# Reading the interface between a minibinder and TrbM

The surface this binder covers on TrbM, a protein from Gammaproteobacteria, combines nonpolar side chains on helices with loops bearing small polar and acidic residues. The minibinder has 89 residues and meets it with two helices. All structures here are predictions, and each verdict on binding comes from scoring their interfaces, with nothing measured.

Target sequence: MKKTLLSTAFLCITASVSVPAQADNACKVVICLFGKMTGTSGGAGCHSAEKQFFSLNAFKKREHFNPAKTFALRQAFLGECIEADPATVSQVLSQFGRIRG

Starting binder: SKEKRKLKKEYLKRKMEYITEKLQEIFAVRRQARAAEILAAKSSSKEERRILLETAAALYRLAQEMFAAMPAEMEKEEKIYLAKLAKLN

The predicted pose of the binder on its target:
């Protein structure tokens, strides 16, 4: 009996929730980088998302690139897309998380 | 060759469109699962909490299955592309 009402309320809640613009942006970056990982060009809509991701670079002592801190920055950024499954995010970070942008 | 580059460009465009659409569907399913978990945490009914958590678990499993199906789907399209490419040689 109430299972049907729960399903309806469930759909209504998702329809009324506003997603912050930053969260939308991070999810686009996840999608674009997953595509890039599989060999796509990403298309016109992914250029800025890719630039944003690869602009996240951490350094130690002025100019020494720090791959581990860079990974942490990028992991935190992609984590803003709470909708993304861990496997998608993990694969993207494995491929692109430690390389200097 | 110009023909091979055009064929590759079209293939990669379709692949990116597939990835975009499918990941957006998966994210929507996961959003629904998370909403069920939030409702369960707020519920004072033990029976309602059980139903909501079972619903969330089922939705998470669905999202996993959808993601797991993507490599095979992409492989099918890649084989079609490679066959077309071979005809240009």
């Amino acid at each position: 009996m109430k299972k049907t009402l729960l399903s309806t309320a469930f759909l209504c809640i998702t329809a009324s929730v506003s997603v912050p613009a930053q969260a939308d942006n991070a999810c686009k970056v996840v999608i674009c980088l997953f595509g890039k990982m599989t060999g796509t060009s990403g298309g016109a809509g992914c250029h800025s998302a890719e630039k944003q991701f690869f602009s996240l670079n951490a350094f130690k002592k002025r100019e020494h690139f720090n791959p581990a801190k860079t990974f942490a920055l990028r992991q935190a950024f992609l984590g803003e897309c709470i909708e993304a499954d861990p496997a998608t995010v993990s694969q993207v970070l494995s491929q692109f998380g430690r390389i200097r942008g | 060759s110009k023909e091979k580059r055009k064929l590759k460009k079209e293939y990669l465009k379709r692949k990116m469109e597939y990835i975009t659409e499918k990941l957006q569907e998966i994210f929507a399913v996961r959003r629904q699962a998370r909403a069920a978990e939030i409702l369960a945490a707020k519920s004072s009914s033990k029976e309602e909490r059980r139903i909501l958590l079972e619903t969330a678990a089922a939705l998470y499993r669905l999202a996993q299955e959808m993601f797991a199906a993507m490599p095979a789907e992409m492989e099918k399209e890649e084989k079609i592309y490679l066959a077309k490419l071979a005809k240009l040689n």

Each candidate adds mutations to the running best, initially the starting binder. Residues belong to the binder unless marked as the target's.

## Q to Y at position 24, F to R at 27, I to K at 51

How does this candidate compare with the start?

It comes out far behind in the prediction, with no reliable placement. F27 normally lies against target C27, I31, C81, E83 and A84, and charged arginine probably suits this partly nonpolar patch poorly.

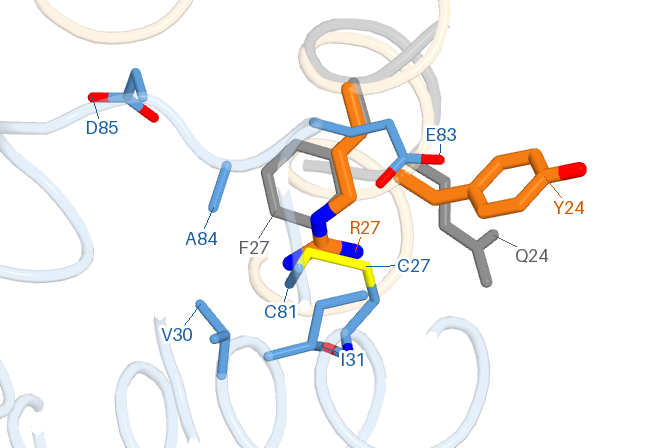
Binder mutations F to R at 27 and Q to Y at 24 near target I31 and E83, with old side chains gray, new ones orange and target residues blue. In every panel, a dashed line is a polar contact in that particular model; the text goes by what most predictions agree on, which may be fewer bonds.

## L to I at position 12, F to L at 27, E to G at 48

What happens with leucine at 27?

The candidate is far inferior by the score and cannot be docked confidently. Leucine may fill the patch less fully than F27's ring, although the other mutations could contribute.

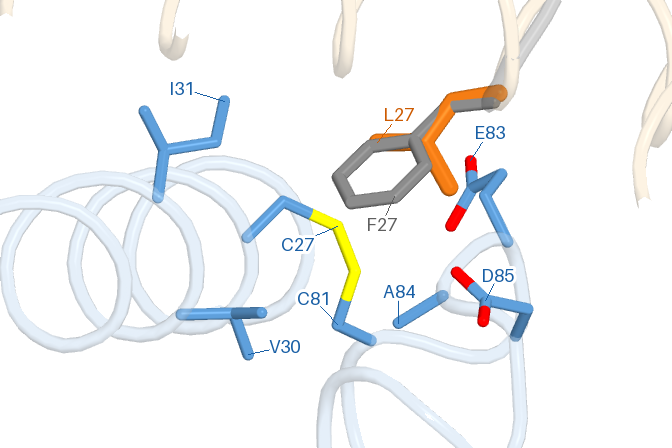
F to L at binder position 27, near target C27, I31 and C81.

## T to I at position 20, A to M at 36, L to M at 39

How does helix 1 take these nonpolar replacements?

They are computed to be unfavorable. I20 touches target I31 as threonine does, but M39 loses leucine's contact with target I13, and M36 finds no lasting partner.

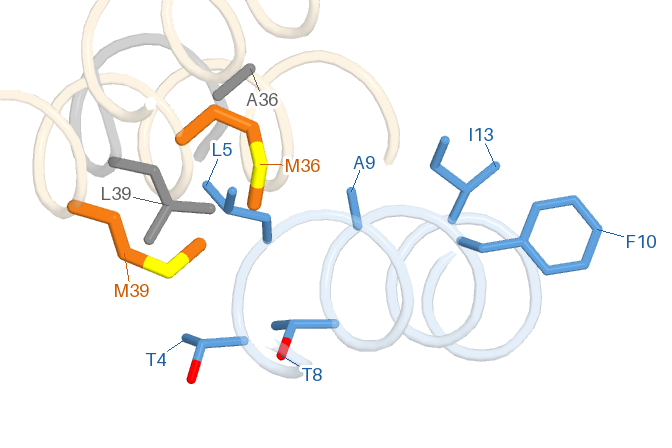
L to M at binder position 39 and A to M at 36, near target F10 and I13.

## L to Y at position 12, I to V at 19, F to L at 27

What comes of one larger side chain and two smaller ones?

The candidate is much less likely to bind, by the model, and its placement is uncertain. Trimming both F27 and I19, which rests on target F34, G35 and T38, plausibly loosens the packing.

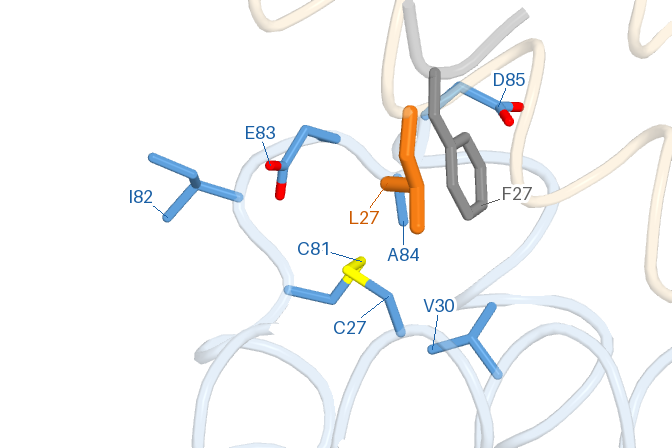
F to L at binder position 27, near target C81 and A84.

## L to I at position 12, I to L at 19, Q to F at 32

How do two isomer swaps and a new ring fare?

They fall far behind in the prediction, with no settled pose. Phenylalanine cannot reproduce Q32's hydrogen bond to target T14, and altered branching at 19 may also matter.

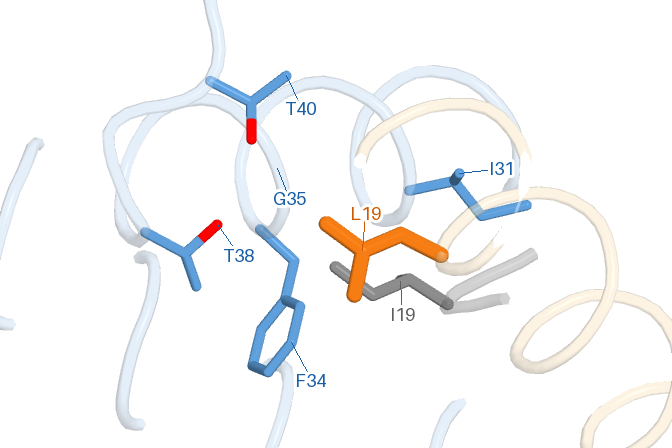
I to L at binder position 19, near target F34 and T38.

## T to M at position 20, Q to N at 32, A to V at 36

What if position 32 keeps an amide?

This combination is computed to be strongly unfavorable, and docking is unreliable. The shorter asparagine may not reach target T14, while methionine could crowd target I31.

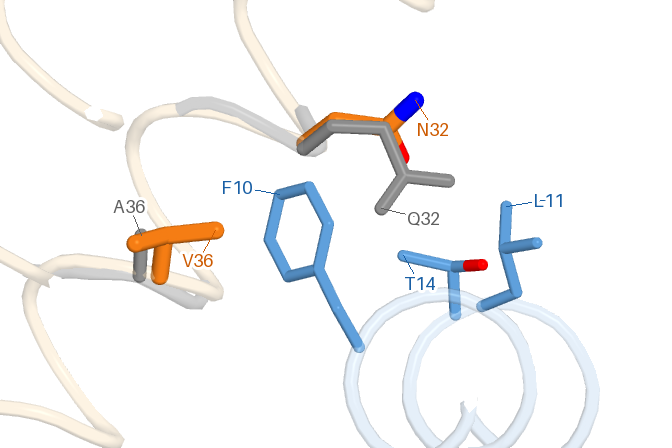
Q to N at binder position 32 and A to V at 36, near target F10 and T14.

## I to K at position 19, Q to S at 32, R to M at 34

What follows from relocating a positive charge?

The candidate is far inferior by the score and lacks a dependable pose. Lysine would put charge beside target F34, and methionine cannot make R34's hydrogen bond to the backbone of target I82.

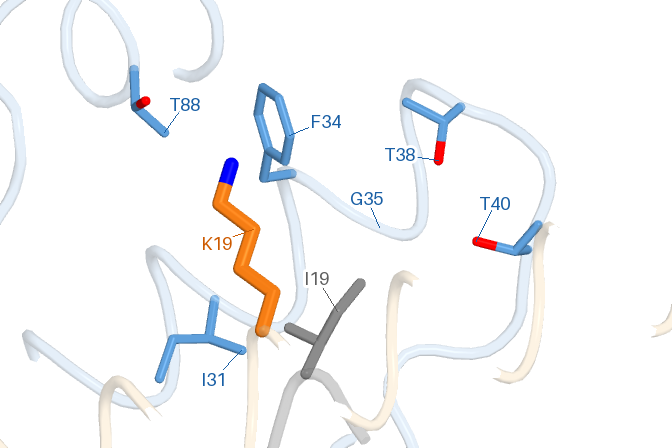
I to K at binder position 19, near target F34 and T38.

## E to A at position 3, L to Q at 12

What do these mutations early in helix 1 do?

They are computed to be favorable, and both enter the running best. Where L12 only grazes target G39 and T40, Q12 nestles against that threonine and forms backbone and side-chain hydrogen bonds with it. A3 has no steady contact, so glutamine is the likelier contributor, though it is not tested alone.

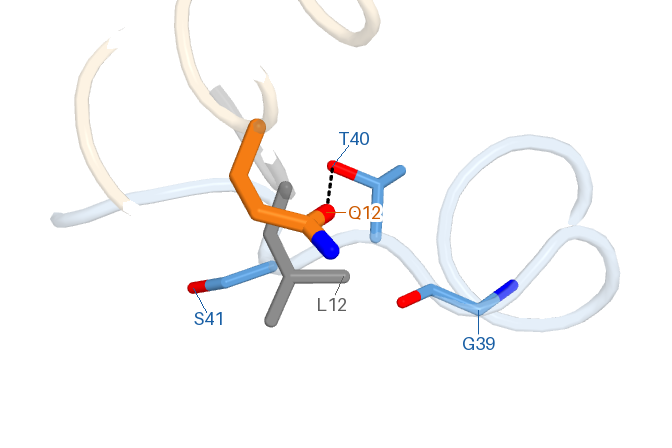
L to Q at binder position 12, near target G39, T40 and S41.

## F to Y at position 27, R to H at 30, A to T at 35

How does a candidate with another aromatic residue at 27 compare?

It is much less likely to bind, by the model, which cannot place it reliably. Tyrosine's hydroxyl may fit F27's patch badly, but R30's contacts with target E83 to D85 and A35's with target V17 are also at stake.

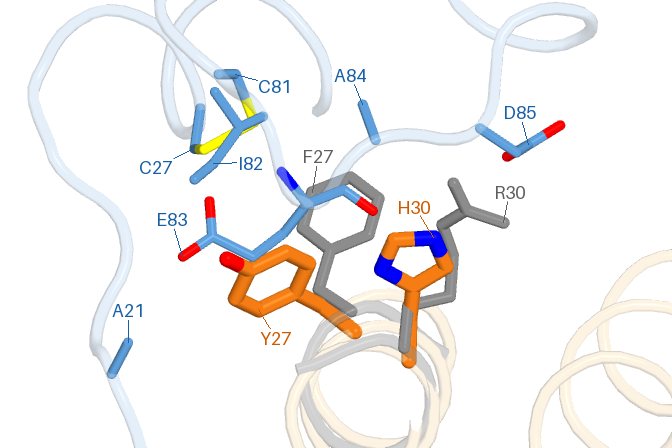
F to Y at binder position 27 and R to H at 30, near target C81, E83 and D85.

## R to N at position 30, L to I at 59, F to H at 67

Where does this set, spanning both helices, land?

It is about level by the score and is not kept. N30 preserves the hydrogen bond to target E83's backbone but gives up packing against target A84 and D85. H67 retains contact with target F34 and T88 and adds hydrogen bonds to target D85, T88 and Q91. Gains and losses may cancel.

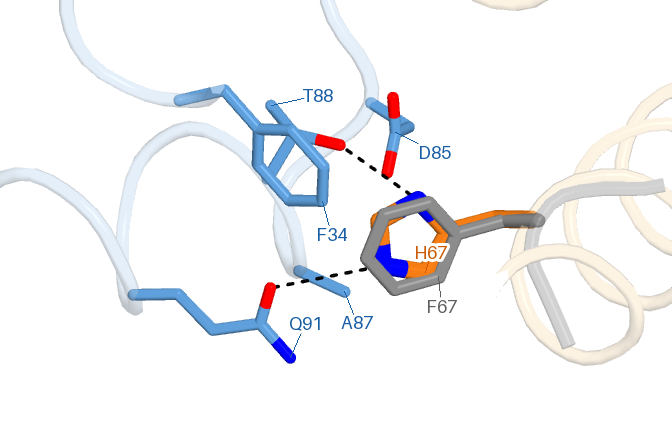
F to H at binder position 67, near target F34, D85, T88 and Q91.

## L to F at position 23, E to Q at 25, I to T at 51

What is the result with a ring at 23?

The candidate comes out ahead in the prediction and becomes the running best. F23 keeps leucine's contacts with target I31 and F34 and also reaches target T88, suggesting a fuller fit. R30 gains a salt bridge to target D85. Positions 25 and 51 make no steady contact, though indirect effects are possible.

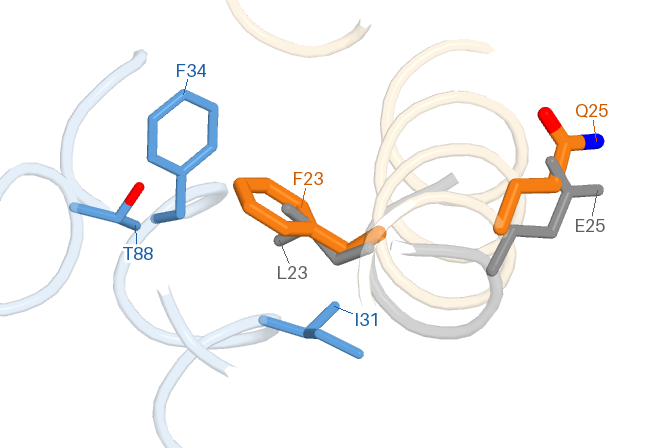
L to F at binder position 23 and E to Q at 25, with target I31, F34 and T88.

## K to G at position 46, P to L at 71, K to E at 84

How does this revision of helix 2 perform?

It is superior by the score, and all three mutations carry forward. Unlike proline, L71 leans on target F34, and M70 joins it as I19 loses that contact. Leucine offers nonpolar surface and may relieve proline's strain on the helix. Positions 46 and 84 stay off the interface, their share unknown.

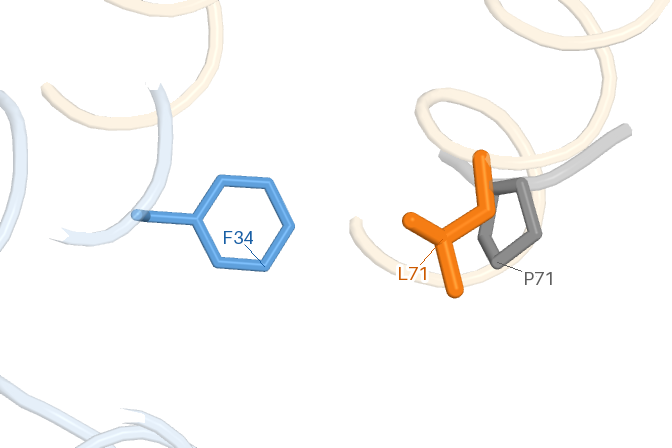
P to L at binder position 71, beside target F34.

## K to L at position 15, M to N at 16, F to D at 27

What does rearranging helix 1's polarity do?

It is computed to be highly unfavorable, leaving no trustworthy pose. Aspartate would sit near acidic target E83 in place of F27's ring, and leucine cannot supply K15's hydrogen bonds to target T38.

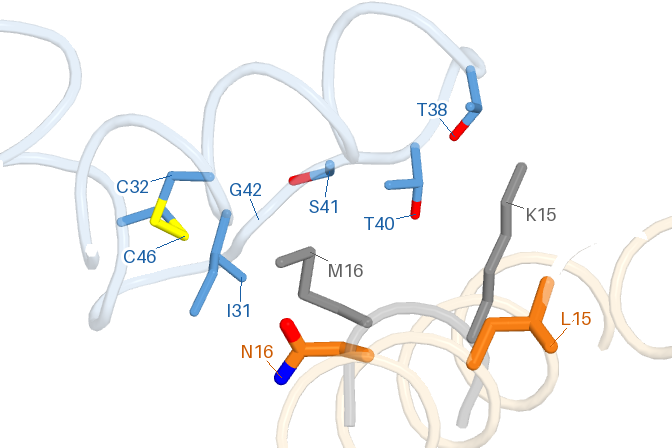
M to N at binder position 16 and K to L at 15, near target I31, T38 and G42.

## Q to L at position 12, R to K at 14, Q to E at 64

What happens when leucine returns in this company?

The candidate comes out far behind in the prediction. L12 keeps the backbone hydrogen bond to target T40, but the binder shifts and K15 loses a hydrogen bond to target T38. Positions 14 and 64 have no steady contacts, and the shift's cause is unclear.

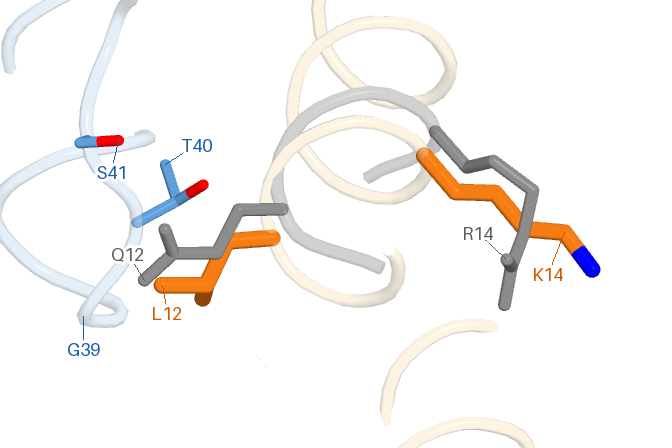
Q to L at binder position 12 and R to K at 14, with target G39, T40 and S41.

## K to E at position 15, A to V at 35, Q to M at 64

How does a set with a charge reversal fare?

It is far inferior by the score, with uncertain docking. Glutamate cannot donate hydrogen bonds to target T38 as K15 does, and valine may crowd target V17, which A35 just brushes.

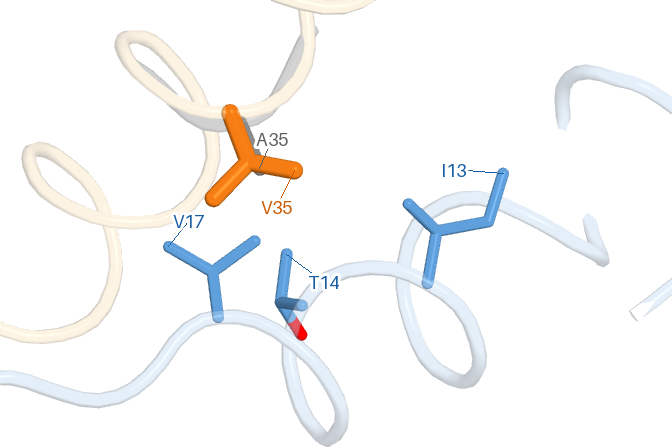
A to V at binder position 35, near target I13, T14 and V17.

## L to F at position 52, L to N at 71

What is the effect of replacing these leucines?

The candidate is much less likely to bind, by the model, and has no clear placement. Asparagine probably covers target F34 poorly. Yet earlier designs dock without that contact from 71, so added bulk at 52, previously off the interface, may matter too.

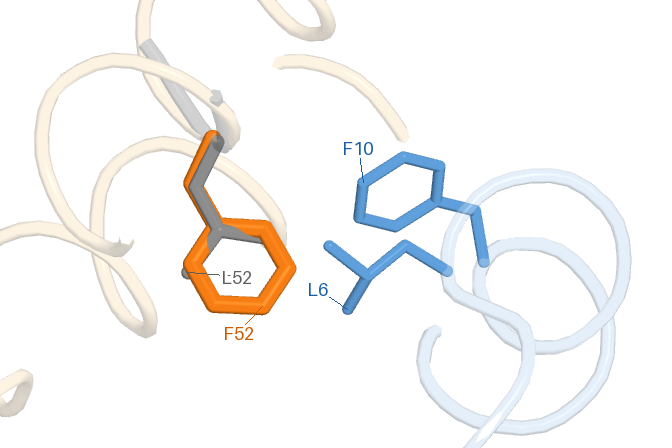
L to F at binder position 52, near target L6 and F10.

## M to N at position 16, F to L at 23

How does an amide at 16 pair with the original leucine at 23?

The pair is computed to be strongly unfavorable and yields no convincing pose. M16 and F23 both cover target I31. Since earlier designs dock with L23, suspicion falls more on polar N16.

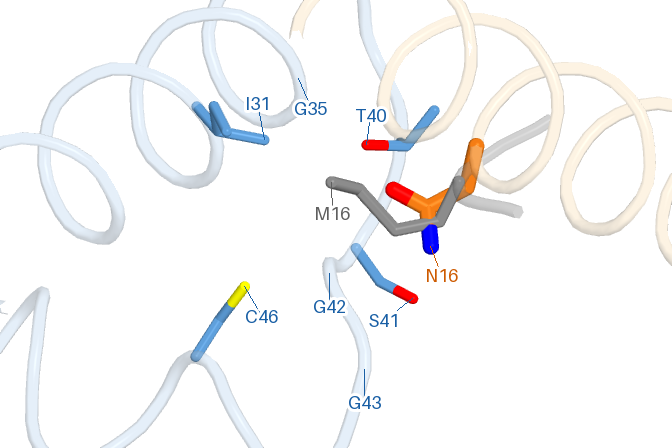
M to N at binder position 16, near target I31 and G42.

## Q to L at position 12, A to G at 56, E to K at 84

What do two reversions and a glycine produce?

They land far behind in the prediction. The binder moves, position 12 loses target T40, and K15 loses a hydrogen bond to target T38. Positions 56 and 84 lack steady contacts, though glycine could loosen helix 2.

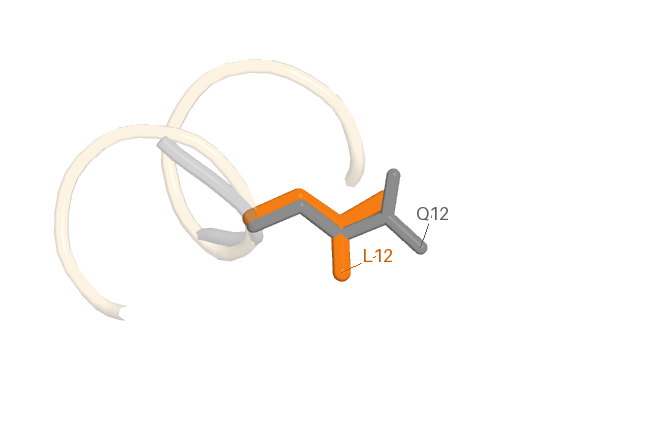
Q to L at binder position 12, with no target residue drawn.

## What this target wants from a binder

The overall best design is far superior to the start by the score, with a confidently predicted interface. It carries A3, Q12, F23, Q25, G46, T51, L71 and E84.

Final binder: SKAKRKLKKEYQKRKMEYITEKFQQIFAVRRQARAAEILAAKSSSGEERRTLLETAAALYRLAQEMFAAMLAEMEKEEKIYLAELAKLN

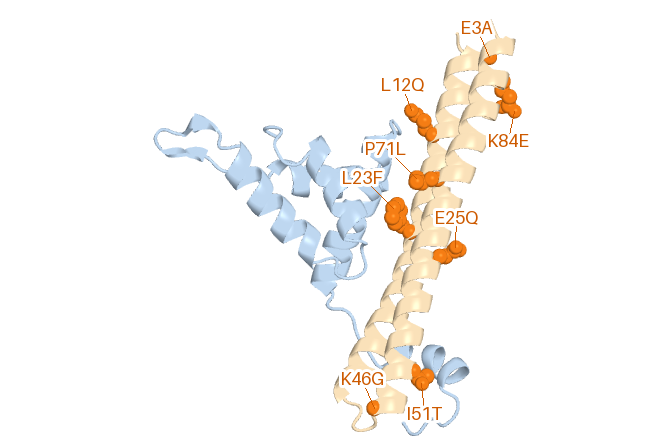
The final complex, with the target pale blue, the binder pale orange and side chains that differ from the start as orange spheres.

The predictions favor a nonpolar center: M16, F23 and F27 over target I31, with F23, F67, M70, L71 and M74 around target F34. At the edges they favor polar partners, with Q12 and K15 hydrogen bonding to target T40 and T38, Q32 against target T14, and R30 and R31 at the acidic loop containing target E83. N30 and H67 appear tolerated in combination.

They disfavor replacing F27, removing the donor at 15, changing Q32, restoring leucine at 12, or putting asparagine at 16 or 71. Because every candidate combines mutations, each of these preferences remains an inference.